Substitutions in a nanobody modelled against a cupin from Halorubrum distributum

The target was a cupin from Halorubrum distributum, possibly one domain of a longer protein, with the sequence: MDVIRIDEISEENRGEYSIKRLFTEQLEHDVENVGFYRTLIPEGNKVAKHHHENLDEVLYFLTDGIVETDEEIIEFNTGDSMVLKKGDNHEIRAENGEVRLIAVKLPNHKEDKTMASS

The starting binder was a nanobody of 126 residues: QVQLVESGGGPVEAGGSLRLSCAASGRGVGKHAMAWFRQAPGKEREFLSVLGGSGRILSIADSVKGRFTMSRDPAKITVYLQMNGLKPEDTAVYYCAADRTGRIRKRFPEQEFVDWGQGTQVTVSS

Predicted starting complex, target first:
């Protein structure tokens, strides 16, 4: 898994606009389609710990949030990204405020979710 | 580097309350995750709670959940540990620590913290 901090990425000036290249990623799966979801987690709730076997996933935080993995607890700020690969267990928590994020599934495999025991 | 100074410790009767303060100063203050640890005589240092740079509670140890609450003054560089329902087992030196990464290992969390205060003594009498 990868964590991308937007504040650590430089602006690239293109004259009339600028860009931040947040990440480029080698995907582990053939991608015939894409799932593009906005997830809303009310304060005090969570997306229970799980992983995916047959897709890659990108999380883009619209708010601050907390992700717990098997090894770490990671604070995210608005604009930060997370890249999740096969078997990467993650739990998303909305402690001290609602969490909103974009989840991009590559490919969109709606039933590909394996719950992990805490 | 962040400089940390704990205060607010002292003697307290069992069942009582204390609020510990940790004054932080230096570069990047307010962006760091801040944590409380404690160490009783002859025991290993124990993680208690960590507050993220955003002011969110990232984790709290089961041993103190429901009794201890961590907070931060957003206009100031001070973090607090509110300790309620104190027991003699809570007698320890309490340490404040700061982390720069926003990533806290679940095993040996103390290894993620590079800046530490000198500690404040809490003594809970029966």
């Amino acid at each position: 898994m990868d964590v991308i901090r937007i504040d650590e990425i430089s602006e690239e000036n293109r004259g009339e606009y600028s860009i931040k290249r947040l990440f480029t990623e080698q995907l582990e799966h053939d991608v015939e389609n894409v799932g593009f979801y906005r997830t809303l987690i009310p304060e005090g709730n969570k997306v229970a710990k799980h992983h995916h076997e047959n897709l890659d996933e990108v999380l883009y935080f619209l708010t601050d949030g907390i992700v717990e993995t098997d090894e770490e607890i990671i604070e995210f700020n608005t604009g930060d990204s997370m890249v999740l690969k096969k078997g990467d267990n993650h739990e998303i928590r909305a402690e001290n405020g609602e969490v909103r994020l974009i989840a991009v599934k590559l490919p969109n495999h709606k039933e590909d979710k394996t719950m992990a025991s805490s | 580097q962040v400089q940390l100074v704990e205060s607010g410790g002292g003697p307290v009767e069992a069942g009582g309350s204390l609020r510990l303060s940790c004054a932080a100063s230096g570069r990047g203050v307010g962006k760091h995750a801040m944590a409380w640890f404690r160490q009783a005589p002859g025991k290993e240092r124990e993680f208690l709670s960590v507050l993220g740079g955003s002011g969110r509670i990232l984790s709290i140890a089961d041993s103190v959940k429901g009794r201890f609450t961590m907070s931060r003054d957003p206009a100031k560089i001070t973090v607090y540990l509110q300790m309620n329902g104190l027991k003699p087992e809570d007698t320890a030196v309490y340490y404040c620590a700061a982390d720069r990464t926003g990533r806290i290992r679940k095993r040996f969390p103390e290894q993620e913290f590079v800046d530490w205060g000198q500690g404040t003594q809490v003594t809970v009498s029966s």

The site centred on an acidic stretch of the target from Asp64 to Glu75, with neighbours that included Val3, Arg5, Arg93 and Asn96. The nanobody's second binding loop, CDR2, lay over target Ile66 and Glu75, while its third, CDR3, paired backbone to backbone with target Glu71, Ile73 and Glu75. Residues are numbered sequentially along each chain, not by an antibody scheme. All structures and binding effects described here were computed, and only experiment could confirm them.

The first design put leucine in place of Ile57 in CDR2, and it scored above the starting nanobody. Both residues only grazed target Ile66, Glu95 and Asn96, with leucine also brushing Arg93. Such light contacts did not explain the gain, though moving the side-chain branch away from the backbone may have suited the loop. Leu57 was carried forward.

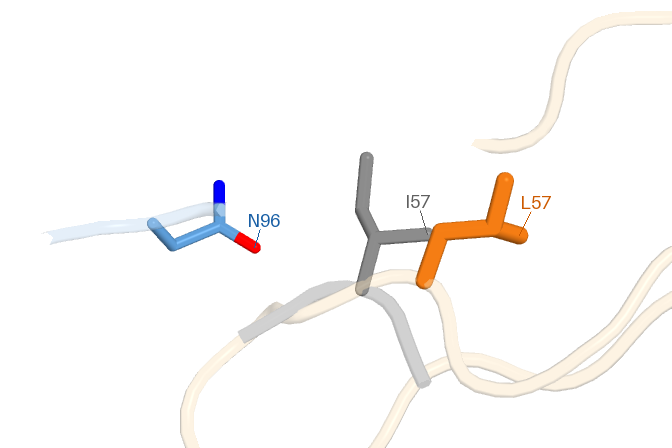
Leucine (orange) in place of Ile57 (gray), with target Asn96 (blue). Each close-up shows one of several predicted models, with close polar atoms joined by dashes; some don't hold up in repeat predictions, and the text doesn't count them.

Glycine in place of Ser54, together with tyrosine in place of Arg56, scored about level with the best design so far. Glycine gave up the serine's hydrogen bonds to target Glu75. Tyrosine still rested against target Ile66 and Asn96, but lacked the arginine's contact with Asp64 and its hydrogen bond to the Asn96 backbone. The two effects could not be separated, and neither substitution was kept.

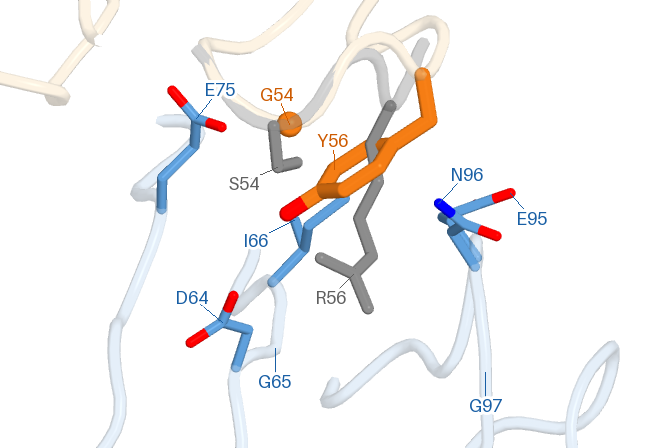
Glycine in place of Ser54 and tyrosine in place of Arg56, with target Asp64, Ile66, Glu75 and Asn96.

With tryptophan in place of Leu57, the calculation showed no clear preference. The large ring lay against target Ile66, Ile73 and Glu75 and hydrogen-bonded to Glu75, and new contacts appeared elsewhere in both loops. However, binder Leu58 lost its packing against target Ile66 and its backbone hydrogen bond to Arg93. Gains and losses seemingly cancelled, and Leu57 stayed.

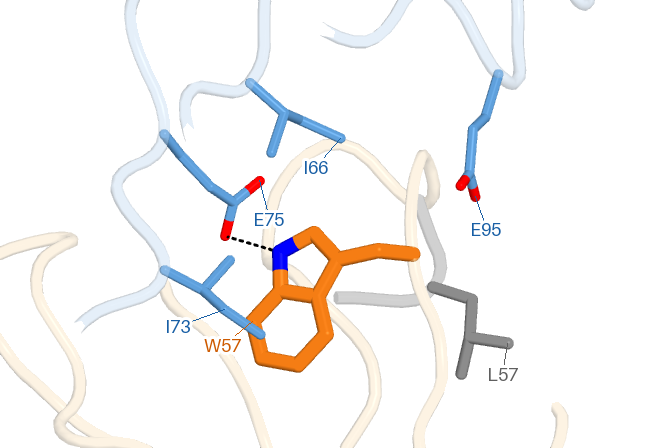
Tryptophan in place of Leu57, with target Ile66, Ile73, Glu75 and Glu95.

Alanine in place of Arg56 was favored by the calculation. The arginine had stretched across target Asp64, Ile66 and Asn96, whereas alanine made only glancing contact. Meanwhile, binder Ser54 gained a backbone hydrogen bond to target Asn96, suggesting that a small side chain let the loop settle more closely. This became the best design so far.

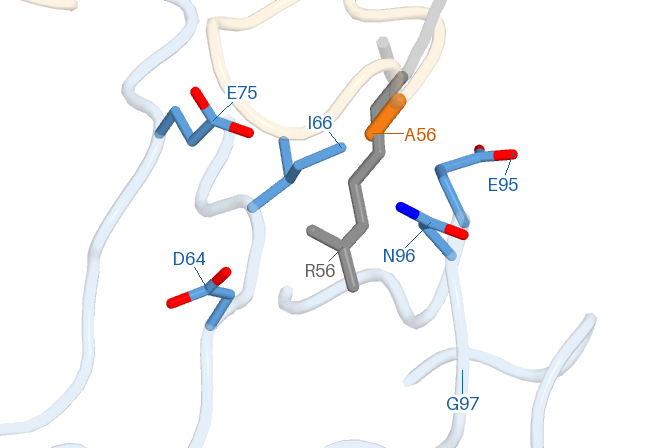
Alanine in place of Arg56, with target Asp64, Ile66, Glu75 and Asn96.

Glutamine in place of Gly102, in CDR3, scored much the same as the best design so far. The backbone pairing with target Glu75 persisted, and the new amide hydrogen-bonded to target Asn77. Such a bond may do little more than replace one made with water. Glycine was retained.

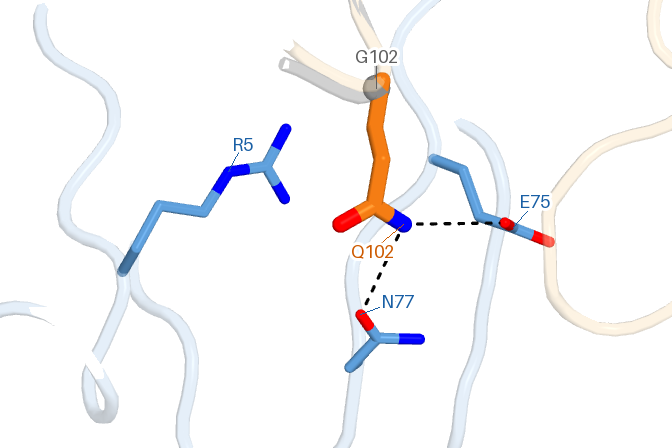
Glutamine in place of Gly102, with target Arg5, Glu75 and Asn77.

A design with valine in place of both Leu58 and Gly102 scored far below the best design so far. Leu58 had covered target Ile66 and Glu75, and Gly102 had paired with the Glu75 backbone. The altered nanobody could not be placed reliably on the target, so its contacts were unknown, and neither valine could be blamed individually. Both were dropped.

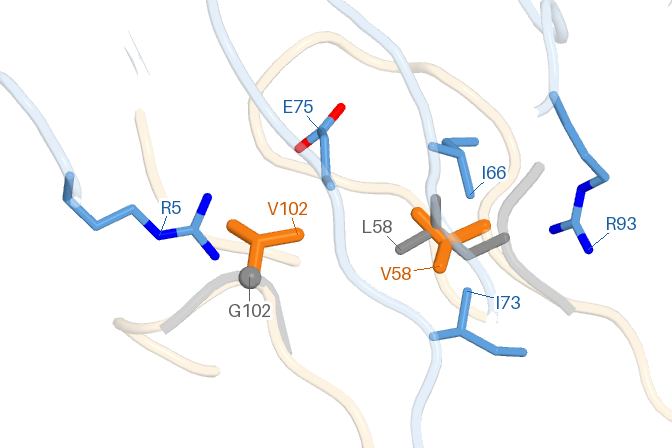
Valine in place of Leu58 and Gly102, with target Arg5, Ile66, Ile73, Glu75 and Arg93.

The calculation disfavored tyrosine in place of Ala56. The ring leaned on target Asn96, but the backbone hydrogen bond from binder Ser54 to that residue disappeared. The bond had also been absent with arginine, which supported the inference that bulk at this position hindered the loop's approach. Alanine remained.

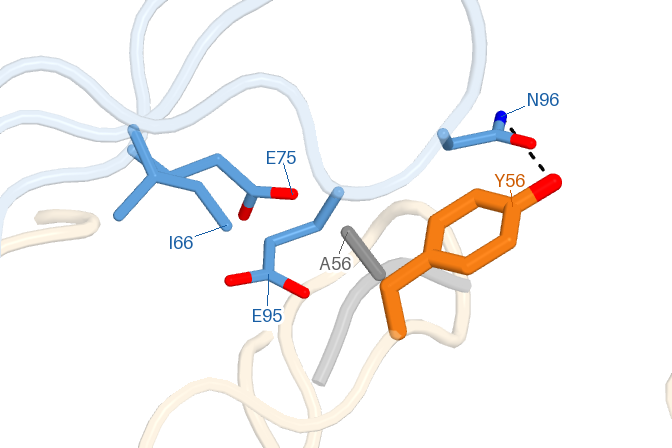
Tyrosine in place of Ala56, with target Ile66, Glu75, Glu95 and Asn96.

Glutamine in place of Arg103 was strongly disfavored. This CDR3 arginine had lain against target Val3 and Ile74 while forming a salt bridge with Glu72. The shorter, neutral glutamine did neither, merely skimming target Arg5, Ile73 and Ile74. Both reach and positive charge probably mattered here, and arginine was kept.

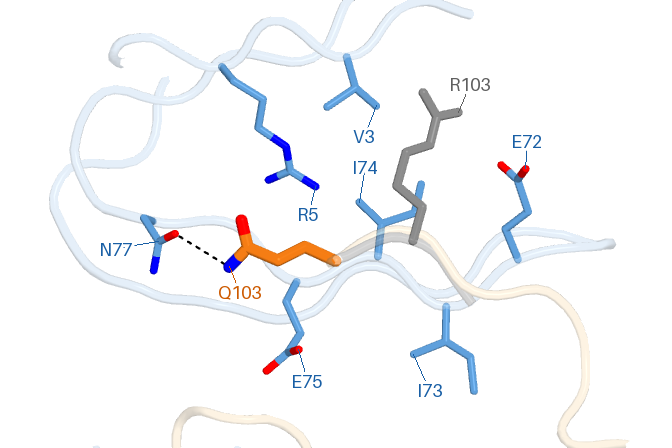
Glutamine in place of Arg103, with target Val3, Arg5, Glu72, Ile73 and Ile74.

Threonine in place of Asp99, combined with serine in place of Arg100, scored above the best design so far. Neither CDR3 position made lasting contact with the target before or after, so the interface offered no explanation. An effect on loop shape was possible, but could not be assigned to either substitution. Both were carried forward.

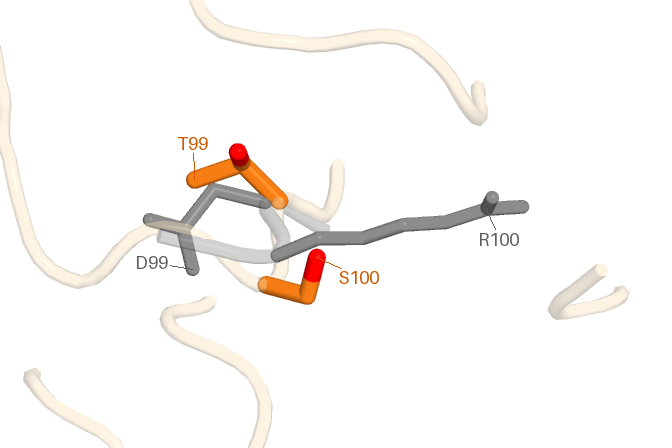
Threonine in place of Asp99 and serine in place of Arg100, with no target residue near enough to be drawn.

Serine in place of Gly30 and leucine in place of Ile104 together scored below the best design so far. Binder position 30, in CDR1, had no sustained contact with the target in either form, and position 104 kept its backbone pairing with target Ile73. The contacts left the decline unexplained, and the pair was discarded.

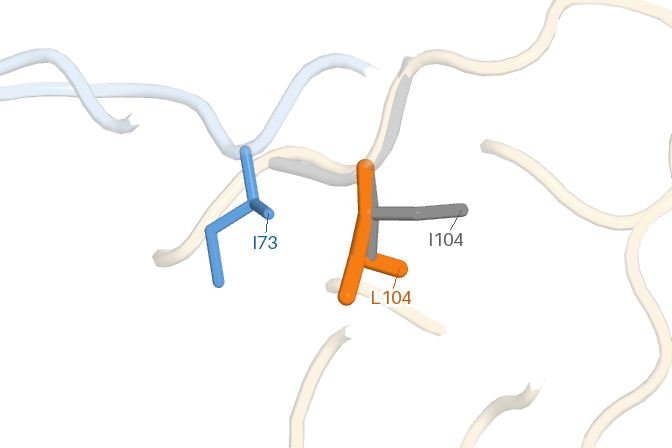
Leucine in place of Ile104, with target Ile73.

Tyrosine in place of Lys106 was disfavored by the calculation. Lysine had formed a salt bridge with target Glu68 and a hydrogen bond to the Thr69 backbone, despite lying near the like charge of target Lys49. Tyrosine preserved the backbone pairing with target Glu71 and much of the packing, and binder Leu57 gained a backbone hydrogen bond to target Arg93. However, the salt bridge became an ordinary hydrogen bond, and the link to Thr69 was lost. A positive charge apparently suited this acidic patch, and lysine stayed.

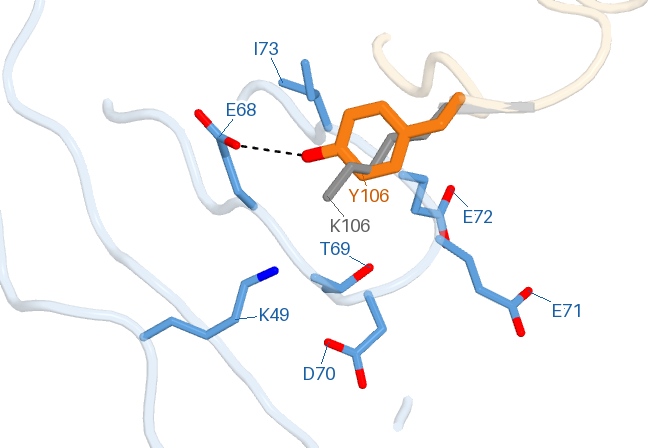
Tyrosine in place of Lys106, with target Lys49 and Glu68 through Ile73.

A design with phenylalanine in place of Val29 and leucine in place of Ile104 scored below the best design so far. Neither residue at CDR1 position 29 engaged the target steadily, and the backbone bond from position 104 to target Ile73 survived. The pair was not kept, and suspicion fell on the leucine it shared with the Ser30 design.

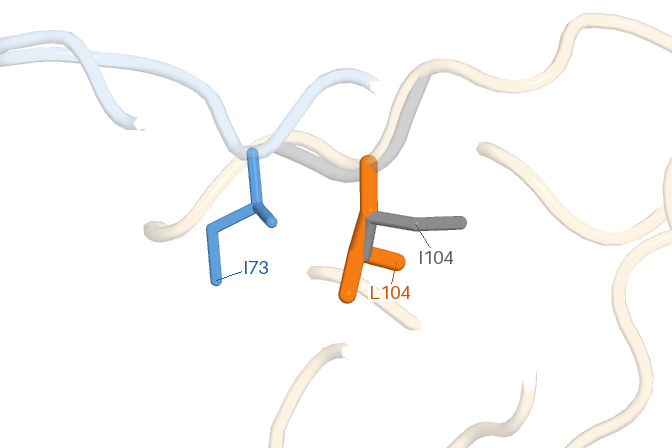
Leucine in place of Ile104, beside target Ile73.

On its own, leucine in place of Ile104 was disfavored, showing that this substitution was enough to cause a decline. The backbone pairing with target Ile73 was unchanged, so no lost contact accounted for it. Isoleucine branches next to the backbone and tends to favor an extended strand, which may have helped hold CDR3 in its pairing shape. Ile104 was retained.

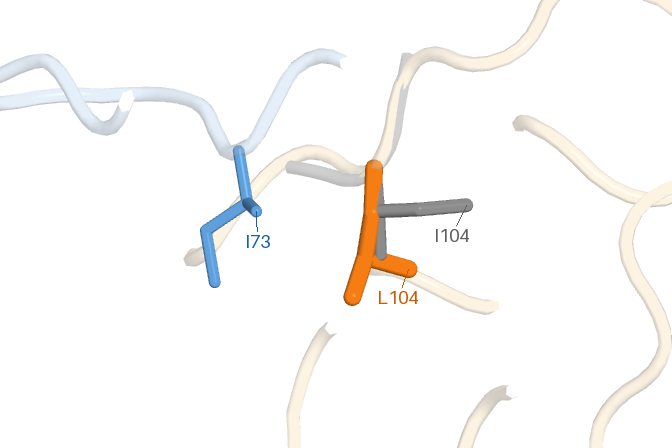
Target Ile73, with leucine in place of binder Ile104.

With lysine in place of Leu58, the nanobody scored far below the best design so far. Leucine's packing against target Ile66 and Glu75 and its backbone hydrogen bond to Arg93 gave way to a faint contact with Glu95. Binder Ser54 also lost its bond to target Asn96, and binder Arg103 its contact with target Val3. New packing of binder Ala56 and Leu57 against target Ile66, and a salt bridge from binder Lys31 to target Asp7, did not compensate. The spot evidently preferred a nonpolar side chain despite the acids nearby, and Leu58 stayed.

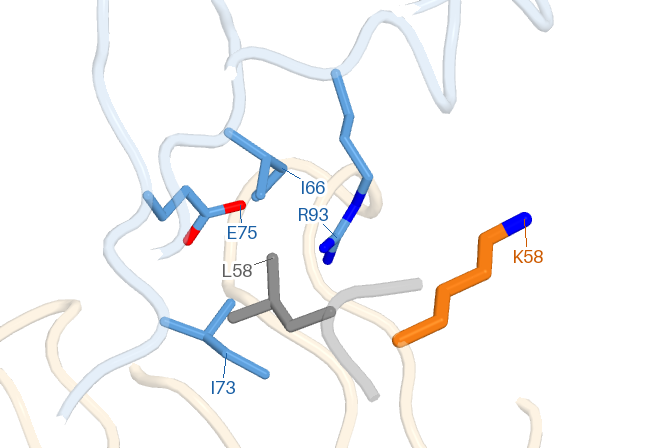
Lysine in place of Leu58, with target Ile66, Ile73, Glu75 and Arg93.

Isoleucine in place of Lys31, paired with leucine in place of Ile104, was disfavored. Binder position 31 had no persistent target contact with either residue, and Leu104 still paired with target Ile73. The leucine could have accounted for the result, leaving the effect of Ile31 uncertain. Neither was adopted.

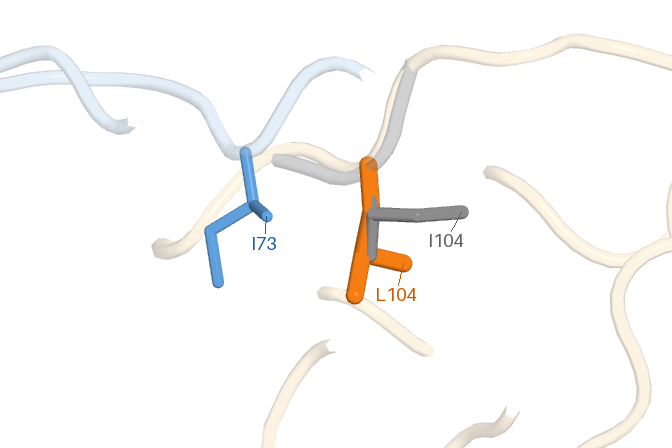
Leucine in place of Ile104, shown with target Ile73.

Leucine in place of Ile104 with alanine in place of Val114 scored below the best design so far. Position 114, late in CDR3, made no regular contact with the target before or after, and the backbone bond to target Ile73 again held. Alanine thus did not rescue the leucine, and both were set aside.

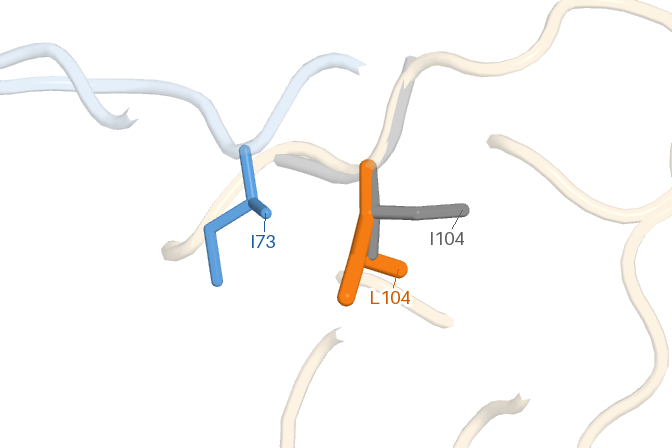
Leucine in place of Ile104, next to target Ile73.

The best design overall carried Ala56, Leu57, Thr99 and Ser100. It scored far above the starting nanobody, and its interface was predicted with confidence. Its sequence was: QVQLVESGGGPVEAGGSLRLSCAASGRGVGKHAMAWFRQAPGKEREFLSVLGGSGALLSIADSVKGRFTMSRDPAKITVYLQMNGLKPEDTAVYYCAATSTGRIRKRFPEQEFVDWGQGTQVTVSS

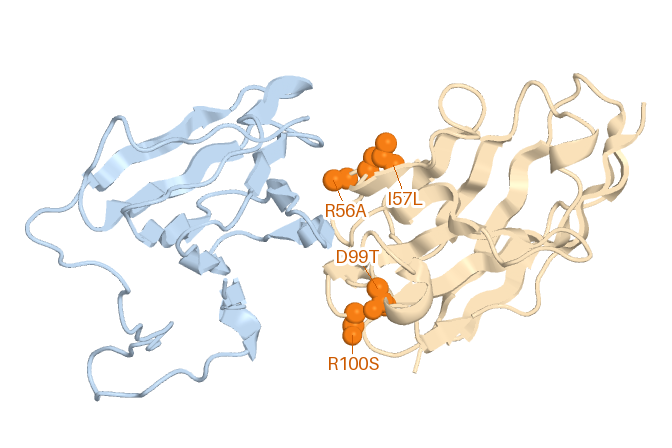
The whole final complex, with the target in pale blue, the binder in pale orange and the side chains that differ from the start as orange spheres.

Taken together, the predictions favored a binder whose CDR3 backbone, at positions 102, 104 and 106, paired with target Glu75, Ile73 and Glu71. Along that segment they favored long, positive side chains, Arg103 for target Glu72 and Lys106 for target Glu68, and isoleucine over leucine at 104, while position 102 accepted glycine or glutamine. In CDR2 they favored nonpolar Leu58 against target Ile66, leucine over isoleucine at 57, and a small residue at 56, with Ser54 hydrogen-bonded to target Glu75 and Asn96. Thr99 and Ser100 were favored as a pair, without steady target contact. The changes to avoid were lysine at 58, bulk at 56, loss of the charged residue at 103 or 106, and valine at both 58 and 102. Added contacts did not by themselves improve predicted binding.